Designing a minibinder against a Clostridium FMN reductase family protein

The target is an NADPH-dependent FMN reductase family protein from Clostridium, possibly a single domain of it.

Target sequence: MRILIISDDSNKEDIGSKLQKKLVYKLQERNYNYKNYNIENSDLTHCIGCFKCWINTPGICIYDDLAREINNSIIWSDICILLTPVKFGCYSPTIKRVLDRSIGNILPFFKMINGEMHHAPRYDKYPQLVMIGYGEEITSQEEKTFQDLNRANAINFQKNMAKTYICRNIEEIDKIINDFIKFLENIGGDK

The starting binder, 63 residues long: GEEELEKLLEEAKEEIKKVEDKEDKEFLAIALSYYLYYFAKDNLGEEFAREQKPKFDEVLQNV

The two are predicted to dock like this:
Amino acid sequence: MRILIISDDSNKEDIGSKLQKKLVYKLQERNYNYKNYNIENSDLTHCIGCFKCWINTPGICIYDDLAREINNSIIWSDICILLTPVKFGCYSPTIKRVLDRSIGNILPFFKMINGEMHHAPRYDKYPQLVMIGYGEEITSQEEKTFQDLNRANAINFQKNMAKTYICRNIEEIDKIINDFIKFLENIGGDK
Amino acid sequence: GEEELEKLLEEAKEEIKKVEDKEDKEFLAIALSYYLYYFAKDNLGEEFAREQKPKFDEVLQNV
């Protein structure tokens, strides 16, 4: 089982930093195969909406930056973890860039999946999306919005749901990581 | 109440003003408009939230 971690590291927030470090430590302790990216806002440019990754260079963005490597790592993975602060119920602008720039991993054509319209897959396999949102003042409404957005993004990963965790303080980190490890054990049975 | 909503709006607007990238600001402003609508709906009722929606959408005009 291959695990990808993409963390928003733009503001060096204490909860996010400790969560990322403890998550990586736990994966190492359990001998999981993983890749980790700590992304600052300046590491990626915005998607300009040109759609050249569908037409001119299929599967490859015209911008040669870290997003090309990340897009390959997404398809490499069985589990894709996005670690983000939650702002107004949404993921950060940095994580939005990661997601927007990843559209080359799907096709421009649509098909019906479980009665919903989806972009057709470019590849045979896509990872299970896991969203870990953090912030001290995340409200119940923000959590619901975040869950709804995460489900919407899972559709681009050819899934009908995303696994979502909300971390409101440092004291919750260990429980979240232990629940995530149980989730991994229930999915794969194997490392 | 209505006072809590107005405080939330003003505090969030100040937070967004600190963001320098224009497209990041626009994204956060859209997220804020949605958040304010559902905050108002859950705490003050759907009819009130619908009446206030143009005010929440005005946040987008200041990016």
């Amino acid at each position: 089982m291959r695990i990808l971690i993409i963390s928003d590291d733009s503001n060096k927030e204490d909860i996010g930093s400790k969560l990322q470090k403890k998550l990586v430590y736990k994966l190492q302790e359990r001998n999981y195969n993983y890749k980790n990216y700590n992304i600052e806002n300046s590491d990626l440019t915005h998607c300009i909406g040109c759609f050249k990754c569908w037409i001119n260079t299929p599967g490859i963005c015209i911008y040669d930056d870290l997003a090309r490597e990340i897009n390959n790592s997404i398809i490499w993975s069985d589990i894709c973890i996005l670690l983000t602060p939650v702002k107004f119920g949404c993921y950060s602008p940095t994580i939005k860039r990661v997601l927007d720039r990843s559209i080359g991993n799907i096709l421009p054509f649509f098909k019906m999946i479980n009665g919903e319209m989806h972009h057709a897959p470019r590849y045979d396999k896509y990872p299970q999306l896991v969203m870990i949102g953090y912030g001290e003042e995340i409200t119940s409404q923000e959590e619901k919005t975040f869950q709804d957005l995460n489900r919407a993004n899972a559709i681009n990963f050819q899934k009908n749901m995303a696994k979502t965790y909300i971390c409101r303080n440092i004291e919750e980190i260990d429980k979240i990581i232990n629940d995530f490890i149980k989730f991994l054990e229930n999915i794969g049975g194997d490392k | 109440g209505e006072e809590e909503l107005e405080k939330l709006l003003e505090e969030a607007k100040e937070e967004i003003k600190k963001v320098e990238d224009k497209e990041d600001k626009e994204f956060l402003a859209i997220a804020l408009s949605y958040y304010l609508y559902y905050f108002a709906k859950d705490n003050l009722g759907e009819e009130f939230a619908r009446e206030q929606k143009p005010k929440f959408d005005e946040v987008l005009q200041n990016v």

The site on the target includes a loop carrying Lys87, Phe88, Cys90 and Tyr91, followed by a helix carrying Pro93, Lys96 and Arg97. Asn41 and His46 add polar groups, as do Gln141, Glu142 and Thr145 on another helix. Both of the binder's first two helices meet target Phe88, and the second supplies most of the remaining contacts. All structures and outcomes here are computed predictions, untested by experiment.

1. Were the binder to take on Asp24 to Lys, the predicted result would be a large loss of binding. In the template, meaning the best design so far, Asp24 on the second helix forms a salt bridge with target Arg97, hydrogen bonds to Asn41 and His46, and rests against Pro93. The variant cannot be placed reliably on the target, plausibly because lysine puts a positive charge beside Arg97. Asp24 stays.

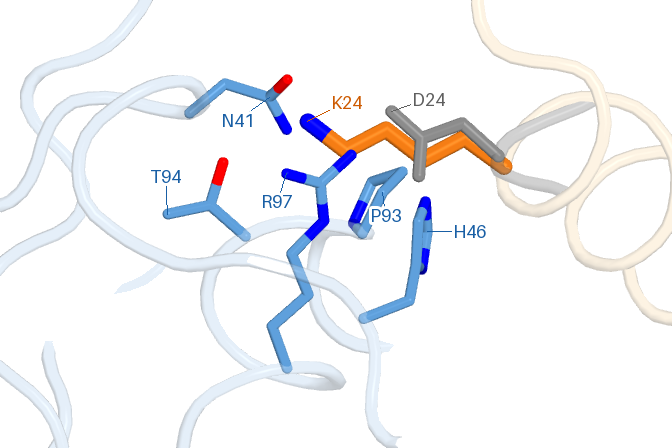
Asp24 to Lys, overlaid on the template's pose near target Asn41, His46 and Arg97, with the old side chain gray, the new one orange and target residues blue. Only one of the repeated predictions is pictured each time, with dashes for its possible hydrogen bonds; the text follows the consensus of the predictions, so the two can differ.

2. The Tyr38 to Asn variant of the binder gains predicted affinity. Both side chains lie against target Gln141 from the second helix, so the contacts do not explain the gain, although a small amide may suit this polar neighbor. Asn38 enters the template.

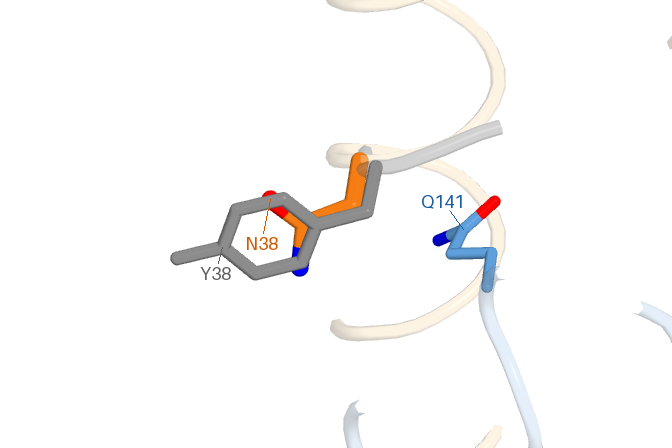
Tyr38 to Asn beside target Gln141.

3. The modelled interaction between the target and the variant with Ile16 to Val and Phe27 to Tyr benefits. Val16, on the first helix, keeps isoleucine's contact with target Phe88. Tyr27, on the second, still lies against target Tyr91, Pro93 and Lys96 and adds a hydrogen bond to the Tyr91 backbone. That bond is a plausible source of the gain, but neither substitution is tried alone. Both are carried forward.

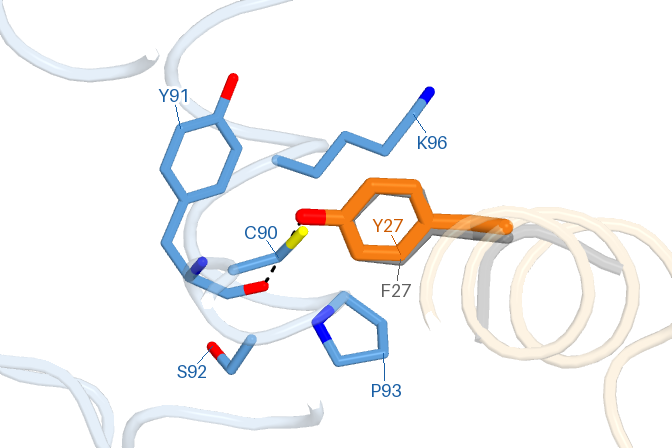
Phe27 to Tyr among target Tyr91, Pro93 and Lys96.

4. With Tyr34 to Phe, the expected result is essentially no change in binding. Either ring reaches from the second helix to target Thr145, which suggests that the hydroxyl contributes little. The template keeps Tyr34.

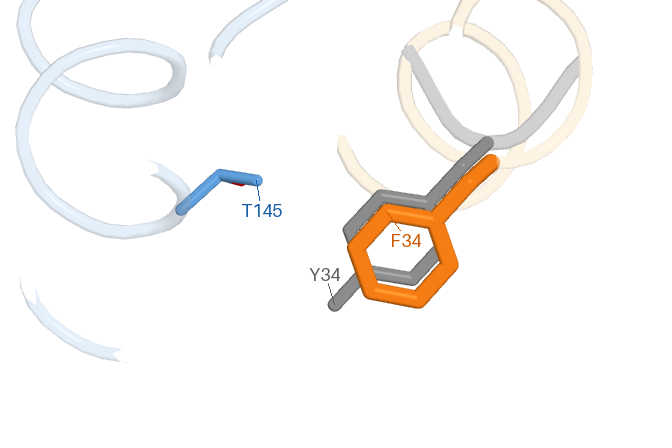
Tyr34 to Phe beside target Thr145.

5. The variant combining Asp21 to Gln, Tyr27 to Ile and Phe39 to Thr loses much of its predicted affinity. No dependable bound structure emerges. Asp21, in the loop between the helices, touches target His46 and forms a salt bridge with Arg97 that neutral glutamine cannot reproduce. Isoleucine lacks the ring and hydroxyl of Tyr27, while Phe39 has no consistent target contact to lose. The first two changes are the likelier causes, though they cannot be separated, and none is kept.

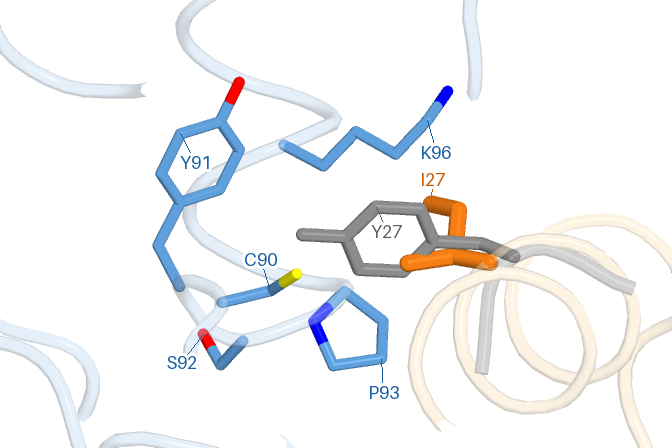
Tyr27 to Ile, overlaid on the template's pose near target Tyr91, Pro93 and Lys96.

6. The computed interaction between the target and the Ala31 to His variant suffers. Ala31, on the second helix, sits against target Phe88 and Cys90. Histidine keeps the Cys90 contact and hydrogen bonds to the Phe88 backbone, but binder Val16 leaves Phe88, and Leu28 leaves Lys87 and Pro93. New contacts from binder Glu15, Tyr35 and Phe39 apparently do not compensate. The larger side chain may disturb a close fit, and Ala31 stays.

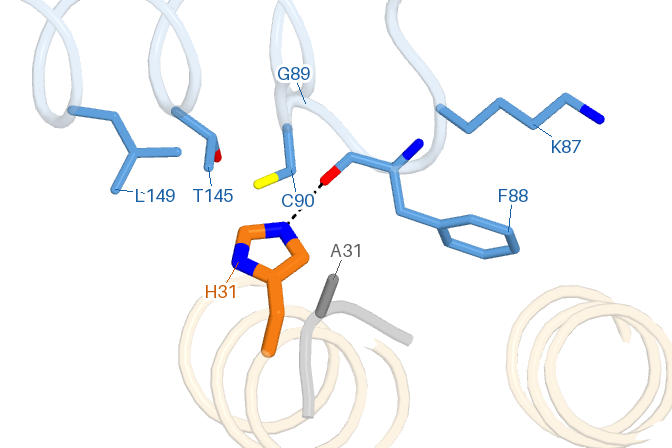
Ala31 to His beside target Lys87, Phe88 and Cys90.

7. Were the binder to take on Tyr27 to Trp and Tyr34 to Phe, predicted binding would fall sharply. In the template, Tyr27 meets target Tyr91, Pro93 and Lys96, and Tyr34 meets Thr145. The variant's placement is too uncertain to give new contacts. Since Phe34 alone is neutral, suspicion falls on the bulkier tryptophan, or on the pairing, in this template. The pair is set aside.

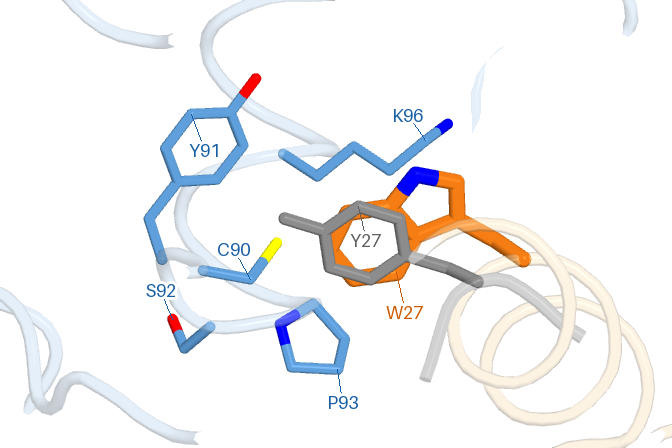
Tyr27 to Trp among target Cys90, Tyr91, Pro93 and Lys96.

8. The variant with Tyr27 to Trp, Tyr34 to Phe and Asn38 to Lys is predicted to lose affinity. Trp27 keeps the tyrosine's contacts, including the hydrogen bond to the target Tyr91 backbone, and also reaches Cys90. Phe34 still meets target Thr145, and Lys38 meets Gln141. These contacts leave the loss unexplained. It is milder than in variant 7, so lysine is not an obvious culprit. The template is unchanged.

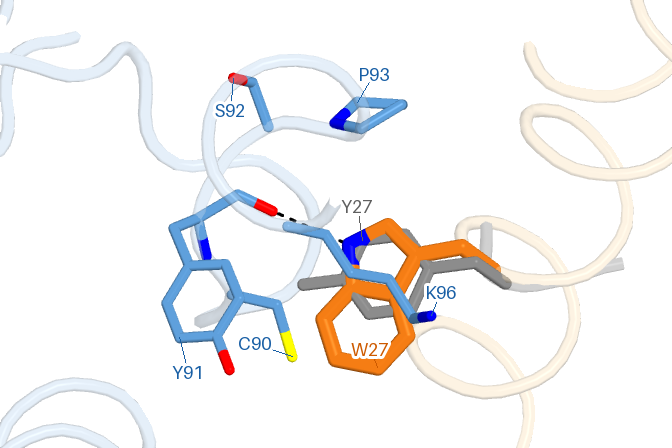
Tyr27 to Trp with target Cys90 through Pro93 and Lys96.

9. The predicted interaction between the target and the Asp42 to Tyr variant is about the same. Asp42, far along the second helix, only grazes target Gln141, whereas tyrosine settles against it. Extra contact at this apparent edge of the interface seems to count for little, and Asp42 remains.

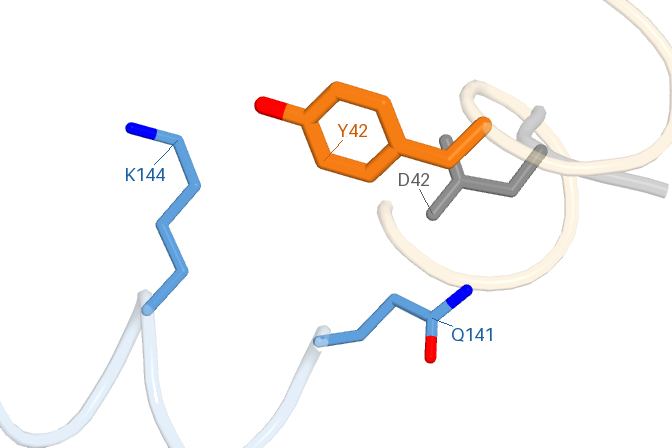
Asp42 to Tyr near target Gln141 and Lys144.

10. Were the binder to take on Glu23 to Asp, no real change in binding would be expected. Early in the second helix, both acids touch target His46 and hydrogen bond to it, so the shorter side chain appears to reach well enough. The template retains Glu23.

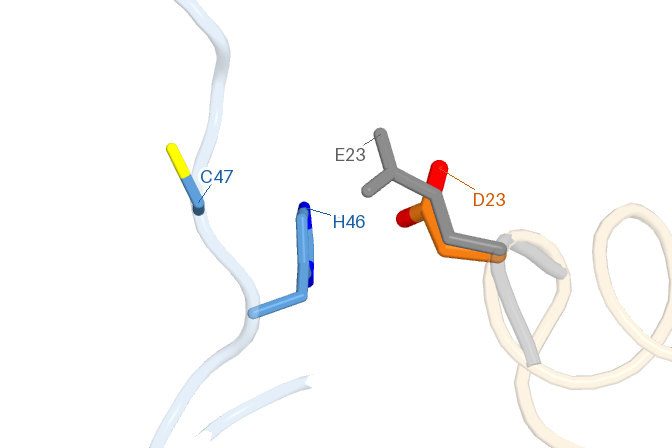
Glu23 to Asp beside target His46 and Cys47.

11. The variant with Tyr27 to Trp, Leu32 to Ala and Tyr34 to Phe gains computed affinity. Trp27 covers target Cys90, Tyr91, Pro93 and Lys96 and keeps the backbone hydrogen bond. Ala32, on the second helix, still touches target Phe88, and Phe34 still touches Thr145. Binder Glu15 replaces Val16 against Phe88, while Leu28 loses Lys87 and Pro93. Only Ala32 distinguishes this design from variant 7, so it makes the difference in this combination. Perhaps less bulk against Phe88 lets the helix settle in a way that accommodates tryptophan. All three substitutions enter the template.

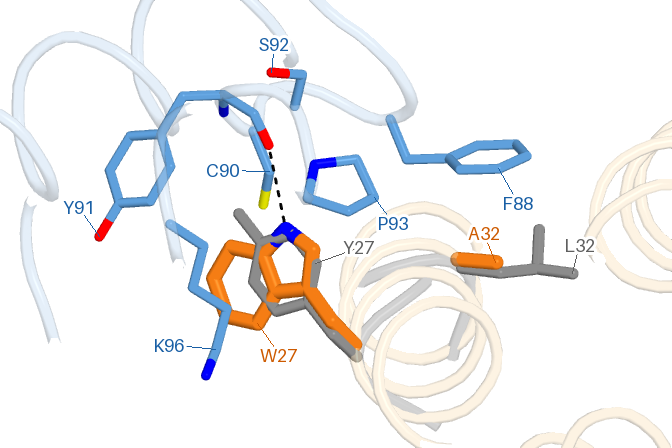
Tyr27 to Trp and Leu32 to Ala with target Phe88, Cys90, Tyr91, Pro93 and Lys96.

12. The modelled interaction suffers in the variant with Ala12 to Phe and Asn38 to Lys. Position 12, on the first helix, still meets target Phe88, and position 38 still meets Gln141. Binder Leu28 even regains Lys87 and Pro93, and the Tyr35 backbone gains a hydrogen bond to Gln141. The contacts do not account for the loss, though crowding near Phe88 is one possibility. Neither substitution is kept.

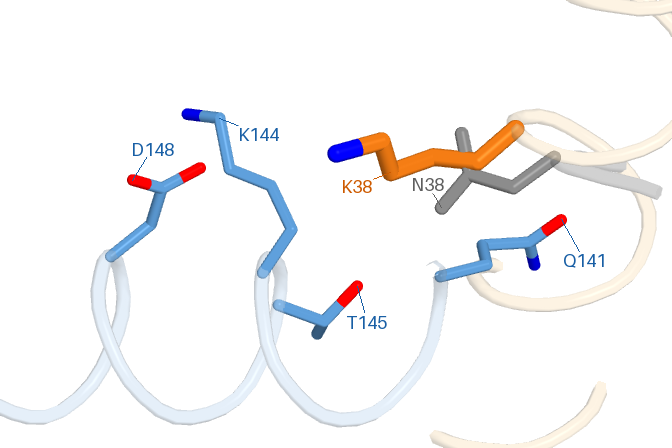
Asn38 to Lys near target Gln141, Lys144, Thr145 and Asp148.

13. Were the binder to take on Glu15 to Trp, Asp24 to His and Trp27 to Gln, the predicted result would be a severe loss of binding. No convincing bound arrangement is found. The substitutions add bulk where Glu15 meets target Phe88, remove a carboxylate paired with Arg97, and take away the ring lying against Tyr91 and Pro93. Any of these could contribute, and the template stands.

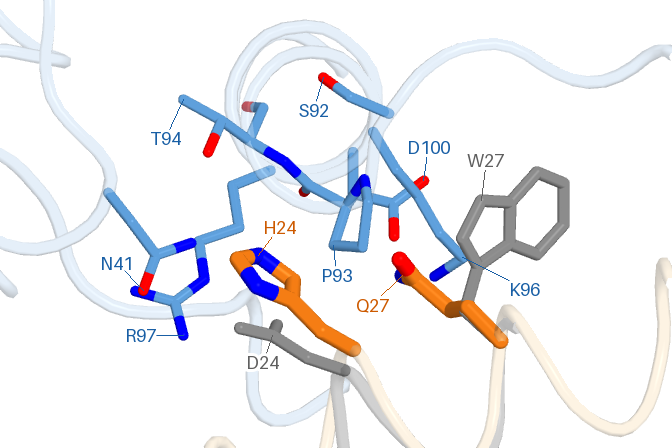
Trp27 to Gln and Asp24 to His, overlaid on the template's pose near target Asn41, Pro93, Lys96 and Arg97.

14. The variant with Ala12 to Leu and Phe34 to Ser loses a great deal of predicted affinity. Leu12 keeps the contact with target Phe88 and binder Leu28 regains Pro93, but Ser34 has no lasting contact with Thr145 or any other target residue. The missing ring may be responsible, although this is also another loss involving a larger residue at 12. Both substitutions are dropped.

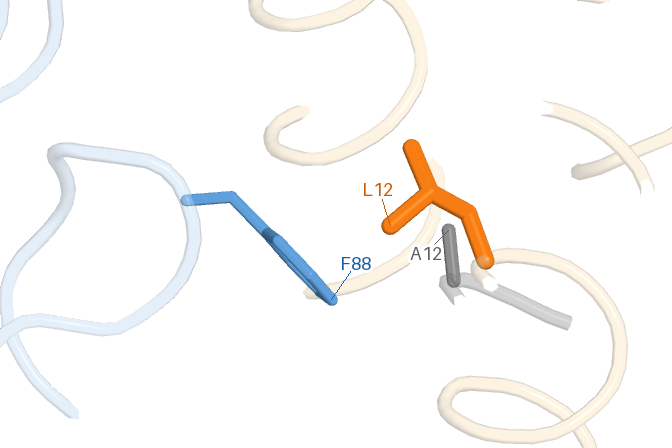
Ala12 to Leu beside target Phe88.

15. The computed interaction between the target and the variant with Trp27 to Gln and Asn38 to His suffers greatly. Gln27 retains only target Lys96, giving up Cys90, Tyr91, Pro93 and the backbone hydrogen bond. His38 scarcely reaches target Gln141, while binder Leu28 regains Lys87. Losing the broad indole surface is the likelier cause, but histidine may share the blame. Neither is adopted.

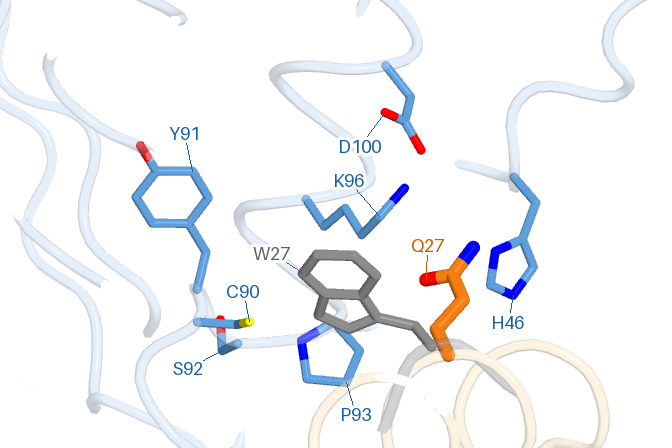
Trp27 to Gln among target Cys90, Tyr91, Pro93 and Lys96.

16. With Ala12 to Val, Glu15 to Leu and Phe34 to Tyr, the expected result is a large loss of binding. The variant has no trustworthy placement. In the template, Ala12 and Glu15 both touch target Phe88, and Phe34 touches Thr145. Tyrosine and phenylalanine are interchangeable in variant 4, which points toward the first-helix changes, although that comparison uses a different template. None is carried forward.

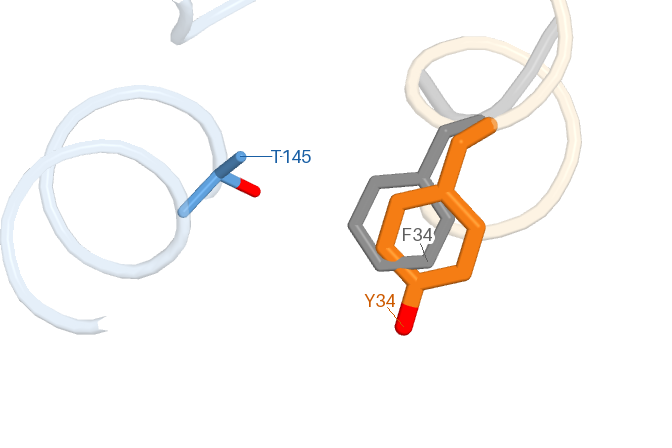
Phe34 to Tyr, overlaid on the template's pose beside target Thr145.

The best design overall is variant 11, which has a confidently modelled interface and is predicted to bind far better than the start. Its net changes are Ile16 to Val, Phe27 to Trp, Leu32 to Ala, Tyr34 to Phe and Tyr38 to Asn.

Final sequence: GEEELEKLLEEAKEEVKKVEDKEDKEWLAIAASFYLYNFAKDNLGEEFAREQKPKFDEVLQNV

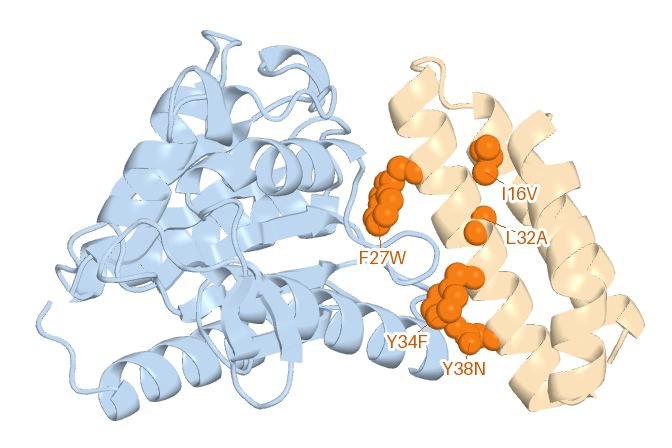
The whole final complex, with the target pale blue, the binder pale orange and side chains that differ from the start as orange spheres.

The predictions favor a binder with acidic residues at 21 and 24 facing target Arg97, the evidence being clearest for Asp24. At 27 they favor an aromatic side chain that covers target Tyr91, Pro93 and Lys96 and can hydrogen bond to the Tyr91 backbone. Tyrosine serves, and tryptophan comes out ahead only in the combination that includes Ala32. Around target Phe88, the favored design places alanines at 12, 31 and 32 alongside Glu15, Leu28 and Tyr35. A ring at 34 suits target Thr145, and asparagine at 38 is preferred to tyrosine beside Gln141. Binder positions 23 and 42 tolerate the substitutions tried.

The predictions argue against a positive charge at 24 and histidine at 31. Less directly, since the evidence comes from combined substitutions, they also argue against enlarging position 12 or removing the rings at 27 and 34.